# Fitting a minibinder to a bacterial cupin

The binder covers a patch of β-strands and neighbouring loops on a bacterial cupin domain-containing protein, where hydrophobic side chains lie among charged and polar ones.

Target sequence: METASGKGTLKGYVLDLAAIATIQPHAIVSRILLEGERGNVTLFAFDEGERLSEHSAPFDVLVQILDGKMEVRLKDVVHVLSGGEALVMPAAIPHALKALKATKMILTMIRS

Starting minibinder, 89 residues: DLREFLERELEIAKEVLEALENNEIEFEYDEDTGENVIRLLDSAREVFSALEDAEYDLFEFAAGRNKEEFMEFLRDQIETLEEELEALQ

Backbone model:
């Protein structure tokens, strides 16, 4: 399979999301899929138990779970997302993410 | 309060930078794809577990950066936070 080379050269190629940013033991793997002045789209792969907290920022974030199970705490509310589910995390709201199973997700940040 | 929030953010940024400098965070970056893999060693996990109630950990900002680029991002953040705290005096 011929792959695009270099950062930011994924445009125009069919992406096999199962084959890039694969789950690795005890790790968080990330790869930017699209980046621009107004936001970005990043693919993440979390091993079970790994977590990610986001610094409060003045933009909205869409979390889309491709496969796995992710606990998302938004303020005092805990949400559990499975494959096929998504959650919009409002700007300036503190949140935390914790992989309950090995999880692959897409995180989209939009600056308006 | 804002001062306490900024002090906590500064503490976390310094801890992450120190862990990177001491190789307590395995940071693998593929120059051909732009993928990174972040893995905390046990000693770093103990430190960051104690800080985990902080509302951020900065690792999401490592996406798309190699280790040196992420360390430079952290240095810039530290400088900004120190300036903000000085302005509150």
């Amino acid at each position: 399979m011929e792959t695009a080379s270099g950062k930011g050269t994924l445009k125009g190629y069919v992406l096999d999301l199962a084959a890039i940013a694969t789950i690795q033991p005890h790790a968080i793997v990330s790869r930017i899929l699209l980046e621009g002045e107004r936001g970005n789209v990043t693919l993440f792969a979390f091993d079970e138990g790994e977590r990610l907290s986001e610094h409060s920022a003045p933009f909205d974030v869409l979390v889309q779970i491709l496969d796995g199970k992710m606990e998302v705490r938004l303020k005092d509310v805990v949400h559990v997302l499975s494959g096929g589910e998504a959650l919009v995390m409002p700007a300036a709201i503190p949140h935390a993410l914790k992989a309950l199973k090995a999880t692959k997700m897409i995180l989209t940040m939009i600056r308006s | 309060d804002l001062r306490e929030f900024l002090e906590r953010e500064l503490e976390i940024a310094k801890e992450v930078l120190e862990a990177l400098e001491n190789n307590e965070i395995e940071f693998e970056y593929d120059e051909d794809t732009g993928e990174n893999v972040i893995r905390l060693l046990d000693s770093a996990r103990e430190v960051f577990s104690a800080l985990e109630d902080a509302e951020y950990d900065l690792f999401e900002f490592a996406a798309g950066r190699n280790k040196e680029e992420f360390m430079e991002f952290l240095r810039d953040q530290i400088e900004t936070l120190e300036e903000e705290l000085e302005a509150l005096q």

All structures and binding outcomes here come from computed models of the complex, with nothing measured. Each step alters the working design, meaning the best binder so far. Target residues are labelled as such, and all others belong to the binder.

## The second strand and third helix

Q: In the second strand, N36 hydrogen-bonds to target S30 through both backbone and side chain. In the third helix, E55 grazes target S53. Does N36I+E55M improve complementarity with the target?

A: No, predicted binding is about the same, so the starting design stays. The pose shifts, I36 keeps only the backbone bond, and M55 rests against target L52. New hydrophobic contact may offset the lost hydrogen bond.

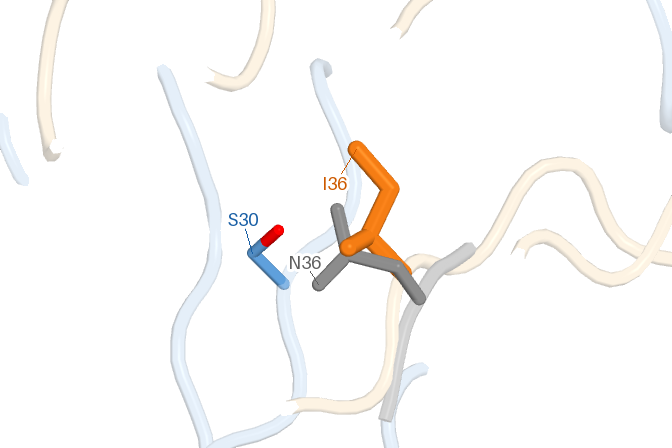
N36I beside target S30, with the old side chain gray, the new one orange and target residues blue. Throughout, dashed lines are the polar contacts of just the one model drawn; the discussion ignores those that don't recur across predictions.

Q: E60 in the third helix brushes target L52, while neighbouring F61 and second-helix S43 have no stable target contact. Is the S43P+E60V+F61M variant worse at binding than the working design?

A: No, it is predicted to be far better, and it becomes the working design. V60 packs against target M109, and loop residue D53 now engages target E54, H55 and S56. P43 and M61 make no lasting contact. Valine plausibly suits a methionine neighbour better than a carboxylate does, though any of the substitutions could contribute.

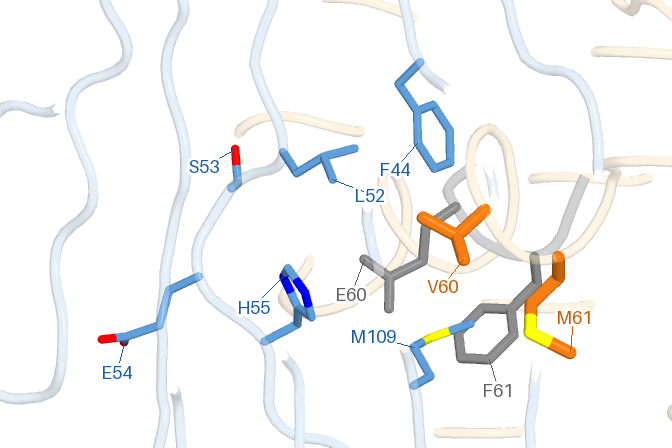
E60V and F61M, with target F44, L52, H55 and M109.

## The helices and the loop before the third helix

Q: Neither E9 in the first helix nor V47 in the second steadily touches the target. If the binder carried E9N+V47E, would binding get stronger?

A: No, it is predicted to weaken instead. The new residues also lack steady contacts, yet D53 loses its hydrogen bonds to target E54 and S56. The effect may be indirect, through the binder's own packing.

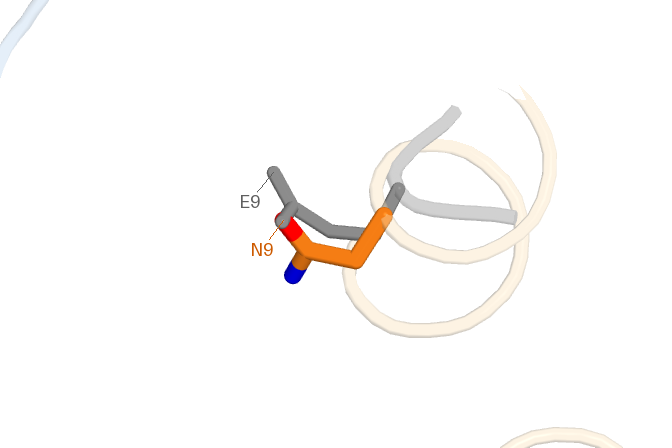
E9N, with no target residue near enough to draw.

Q: D53 lies against target H55 and hydrogen-bonds to the backbone of target E54 and S56. E9 and loop residue L51 have no regular target partner. Does E9N+L51D+D53G improve the fit?

A: No, modelled binding worsens. G53 only skims target E54, D51 hardly reaches target R51, and the salt bridges from E35 to target R31 and E55 to target R51 disappear. These losses may explain the decline, but cannot be traced to one substitution.

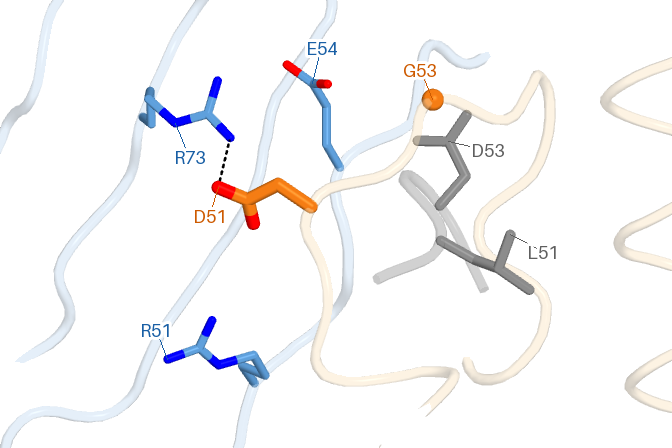
D53G and L51D near target R51, E54 and R73, with the old binder laid onto the new pose.

Q: Y56 in the third helix leans on target H55, while V47 has no steady contact. Is V47E+Y56F worse at binding than the working design?

A: Yes, it is predicted to be far worse. F56 settles among target L52, H95, L97 and L107, while D53 lets go of target H55 and S56. Without its hydroxyl, the ring may favor a greasier site at the loop's expense, although V47E could also be responsible.

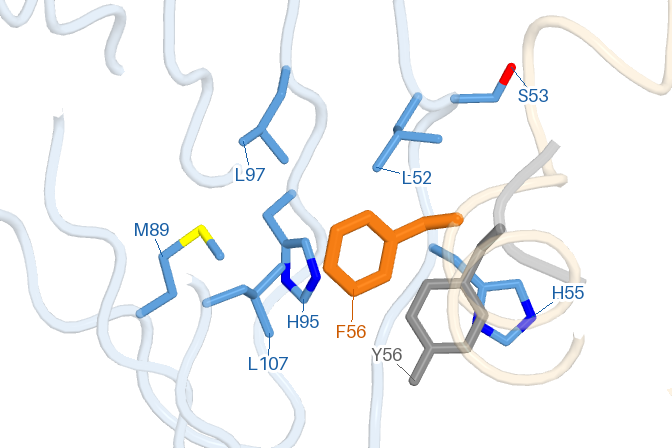
Y56F among target L52, H55, H95, L97 and L107.

## The strand pairing and its surroundings

Q: N36 and I38 pair through their backbones with target S30 and I28, respectively. Would N36I+I38V strengthen binding?

A: No, computed binding weakens sharply. Both backbone bonds survive, but V60 leaves target M109 and E55 loses its salt bridge to target R51. Reshaping the strand's side chains may alter how the third helix sits.

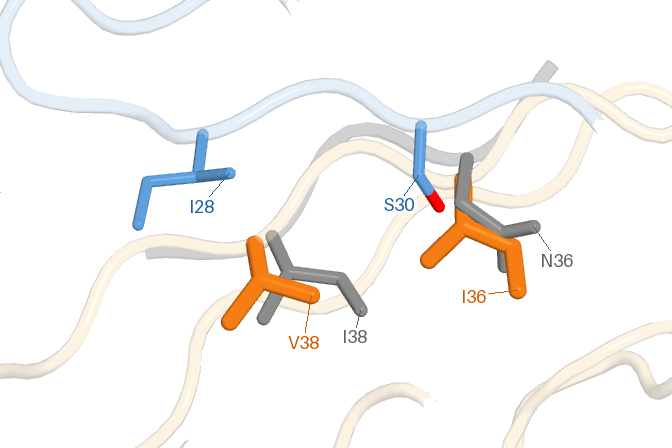
N36I and I38V opposite target I28 and S30.

Q: A63, in the loop after the third helix, nestles against target I32. N36 pairs with target S30, and E9 has no stable partner. Does E9N+N36I+A63G improve complementarity?

A: No, predicted binding becomes far worse. I36 retains the pairing, but G63 scarcely meets target I32, and D53 loses its bond to target S56. Glycine removes a methyl group and loosens the backbone, which may account for part of the loss.

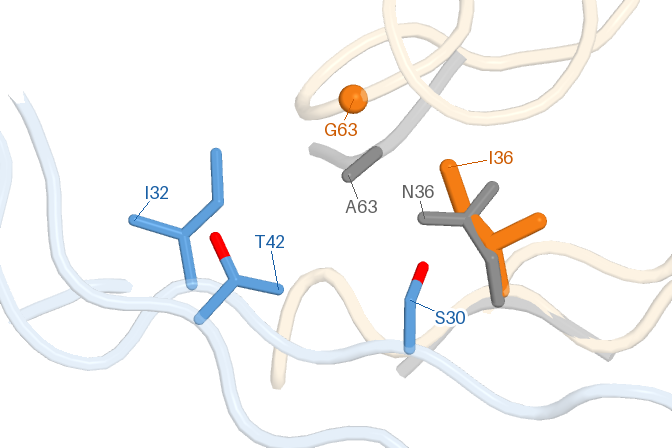
N36I and A63G, with target S30, I32 and T42.

Q: Along the strand, V37 contacts target Q24 and V29, while R39 lies across target H26 and A27 and hydrogen-bonds to the backbone of target P25. Is V37L+R39I a poorer binder than the working design?

A: Yes, far poorer in the prediction, and its placement is too uncertain to assign contacts. Isoleucine cannot supply arginine's side-chain hydrogen bond, and leucine favors strands less than valine does, but both explanations are tentative.

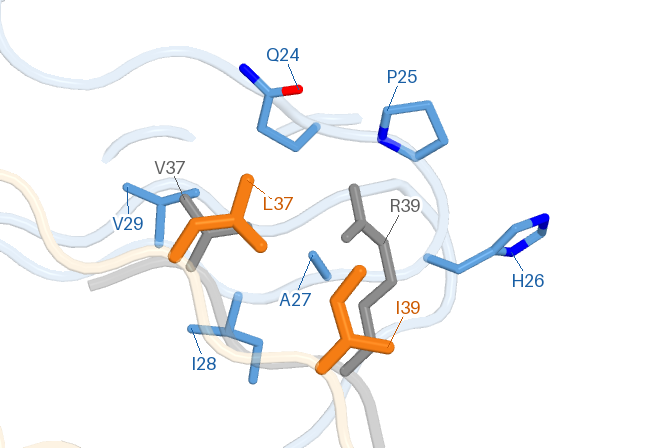
V37L and R39I alongside target Q24 through V29.

Q: Strand residue G34 lightly touches target G6, S30 and R31, and V60 sits on target M109. If the binder carried G34Q+V60H, would it bind more tightly?

A: No, it is expected to bind more weakly. Q34 adds only a glancing contact with target G8, and H60 still meets target M109, but the salt bridges to target R31 and R51 are lost. The larger, more polar residues may nudge the binder out of position.

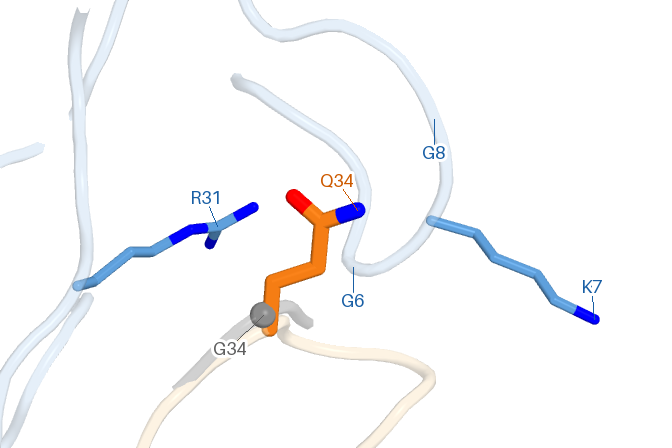
G34Q near target G6, K7, G8 and R31.

## Around target H55 and R31

Q: I38 pairs with target I28, Y56 rests on target H55, and second-helix A44 makes no consistent contact. Does I38V+A44S+Y56F give a better-matched interface?

A: No, predicted binding worsens greatly, and no reliable arrangement of the complex emerges. Contacts therefore cannot explain the result, though I38V and Y56F each appeared in an earlier large decline.

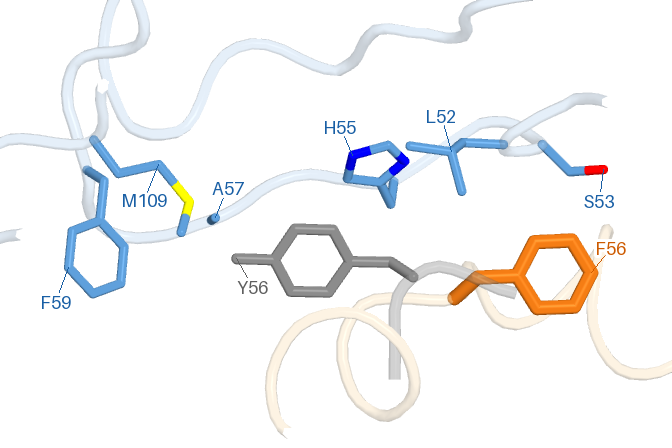
Y56F near target L52, H55 and M109, with the variant laid onto the earlier design's pose.

Q: Loop residue D32 shares a backbone hydrogen bond with target G6, while Y56 and A63 touch target H55 and I32, respectively. Is D32L+Y56K+A63M worse at binding than the working design?

A: Yes, it is worse in the model. K56 stays on target H55 and M63 spreads over target I32, T42 and F44, but L32 disengages. The E35 salt bridge and the contact of V60 with target M109 also go, perhaps outweighing methionine's wider reach.

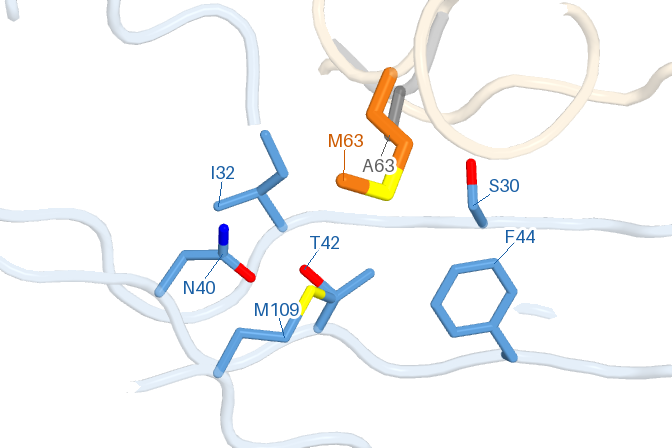
A63M beside target I32, T42 and F44.

Q: Strand residue E35 lies against target R31, forms a salt bridge with it and hydrogen-bonds to the backbone of target A21. Y56 contacts target H55. Would binding get stronger with E35M+Y56R?

A: No, it is predicted to be much weaker. M35 trades those interactions for packing against target V29. R56 turns to target E50, R51 and L52, forming a salt bridge with the glutamate, and D53 switches partners. The new ion pair apparently cannot make up for what is disturbed.

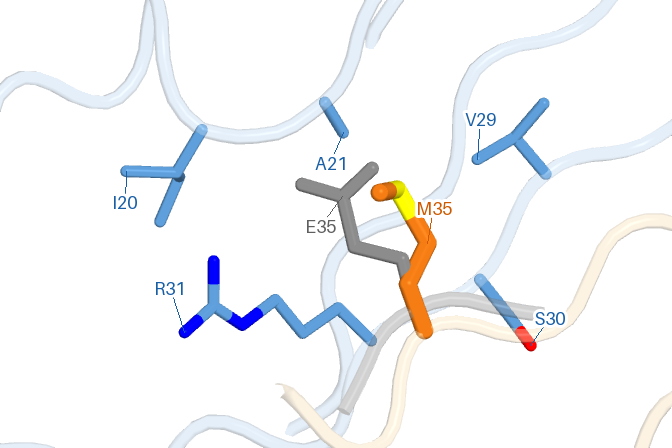
E35M with target A21, V29 and R31.

## The loops flanking the third helix

Q: D53 still holds target E54, H55 and S56, while third-helix D57 has no steady contact. Does D53G+D57A improve complementarity?

A: Yes, predicted binding improves, and this becomes the working design. G53 merely brushes target E54 and H55, A57 has no stable partner, and E52 now packs against target E54. Removing two negative charges may ease repulsion from that glutamate, or glycine may let the loop relax. D53G fared worse alongside E9N+L51D, so the accompanying substitutions matter.

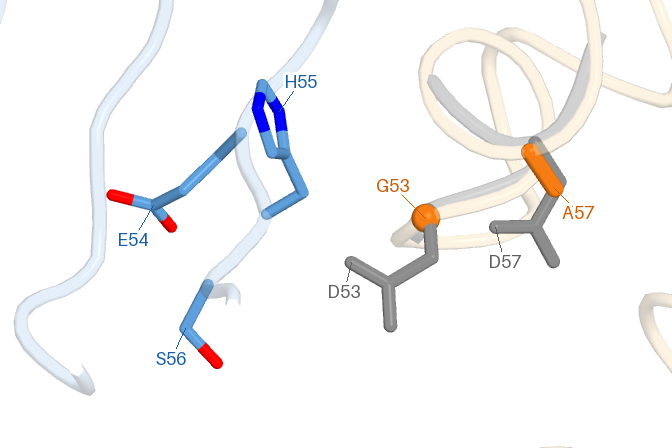
D53G and D57A near target E54, H55 and S56.

Q: L51 lacks a lasting target contact, and A63 rests against target I32. Is L51D+A63G worse at binding than the new working design?

A: Yes, it is computed to be worse. D51 finds no steady partner, G63 keeps only a trace of contact with target I32, and E52 comes away from target E54. Both substitutions remove nonpolar material, which may leave the loops less well seated.

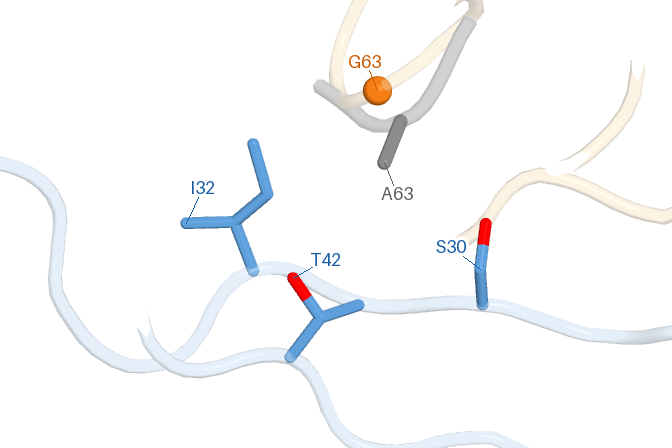
A63G beside target S30, I32 and T42.

## The strand beside target I28

Q: I38 pairs with target I28, A63 touches target I32, and V47 has no regular partner. If the binder carried I38V+V47E+A63G, would binding strengthen?

A: No, modelled binding falls steeply. V38 keeps the backbone bond and E47 makes no steady contact, but G63 nearly loses target I32. The E35 salt bridge and E52 packing vanish too, suggesting a disturbance beyond the substituted sites.

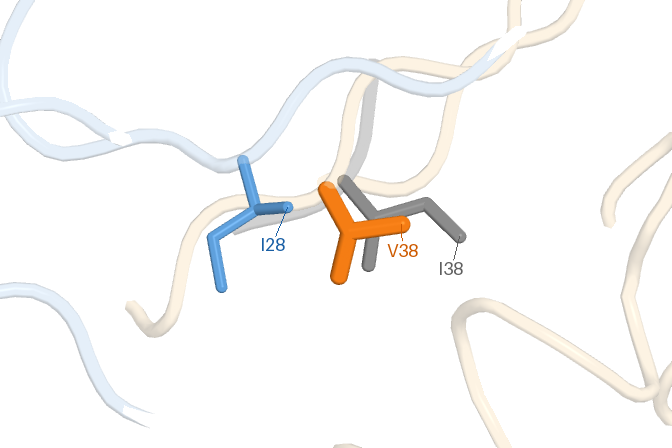
I38V opposite target I28.

Q: N36 and I38 bond to the backbone of target S30 and I28, while E9 has no stable contact. Does E9N+N36I+I38V improve the fit?

A: No, predicted binding is far worse. Both backbone bonds persist, T33 gains packing against target R31, and E52 loses its packing against target E54. These modest changes do not explain so large a drop, though it echoes the earlier N36I+I38V result.

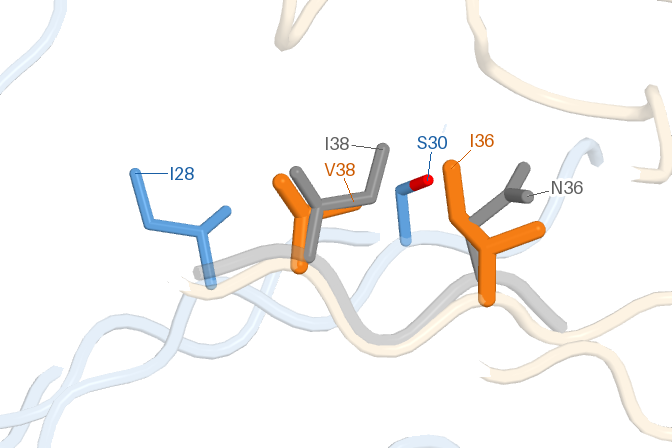
N36I and I38V with target I28 and S30.

## The whole interface

The best design carries S43P+D53G+D57A+E60V+F61M and is predicted to bind far better than the start.

Final sequence: DLREFLERELEIAKEVLEALENNEIEFEYDEDTGENVIRLLDPAREVFSALEGAEYALFVMAAGRNKEEFMEFLRDQIETLEEELEALQ

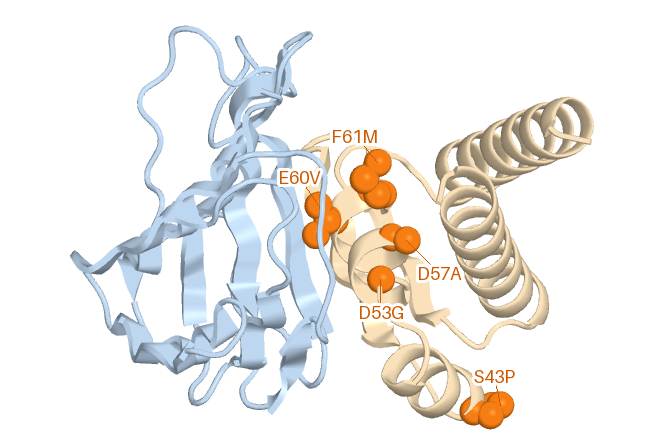
The final complex, with the target pale blue, the binder pale orange and side chains that differ from the start as orange spheres.

The predictions favor a binder strand paired with target I28 and S30. Along it, they favor acidic E35 facing target R31, compact V37 against target Q24 and V29, and long R39 donating a hydrogen bond to the backbone of target P25. N36 and I38 are best retained: every variant containing I38V fares far worse, even where backbone pairing survives, although that substitution is never tested alone.

Around the third helix, the favored design puts nonpolar side chains on nonpolar surface, with binder F59 on target I28 and L52, V60 on target M109, and small A63 on target I32. Aromatic Y56 covers target H55, while R45 and E55 meet opposite charges at target E50 and R51. Small, neutral residues at binder positions 53 and 57 are preferred to the pair of aspartates.

The predictions disfavor combinations that replace Y56 or A63, strip the charge from E35 or R39, or put acids at binder positions 47 and 51, where the original residues have no steady target contact. Because every step combines substitutions, these preferences are firmer for the combinations than for any single residue.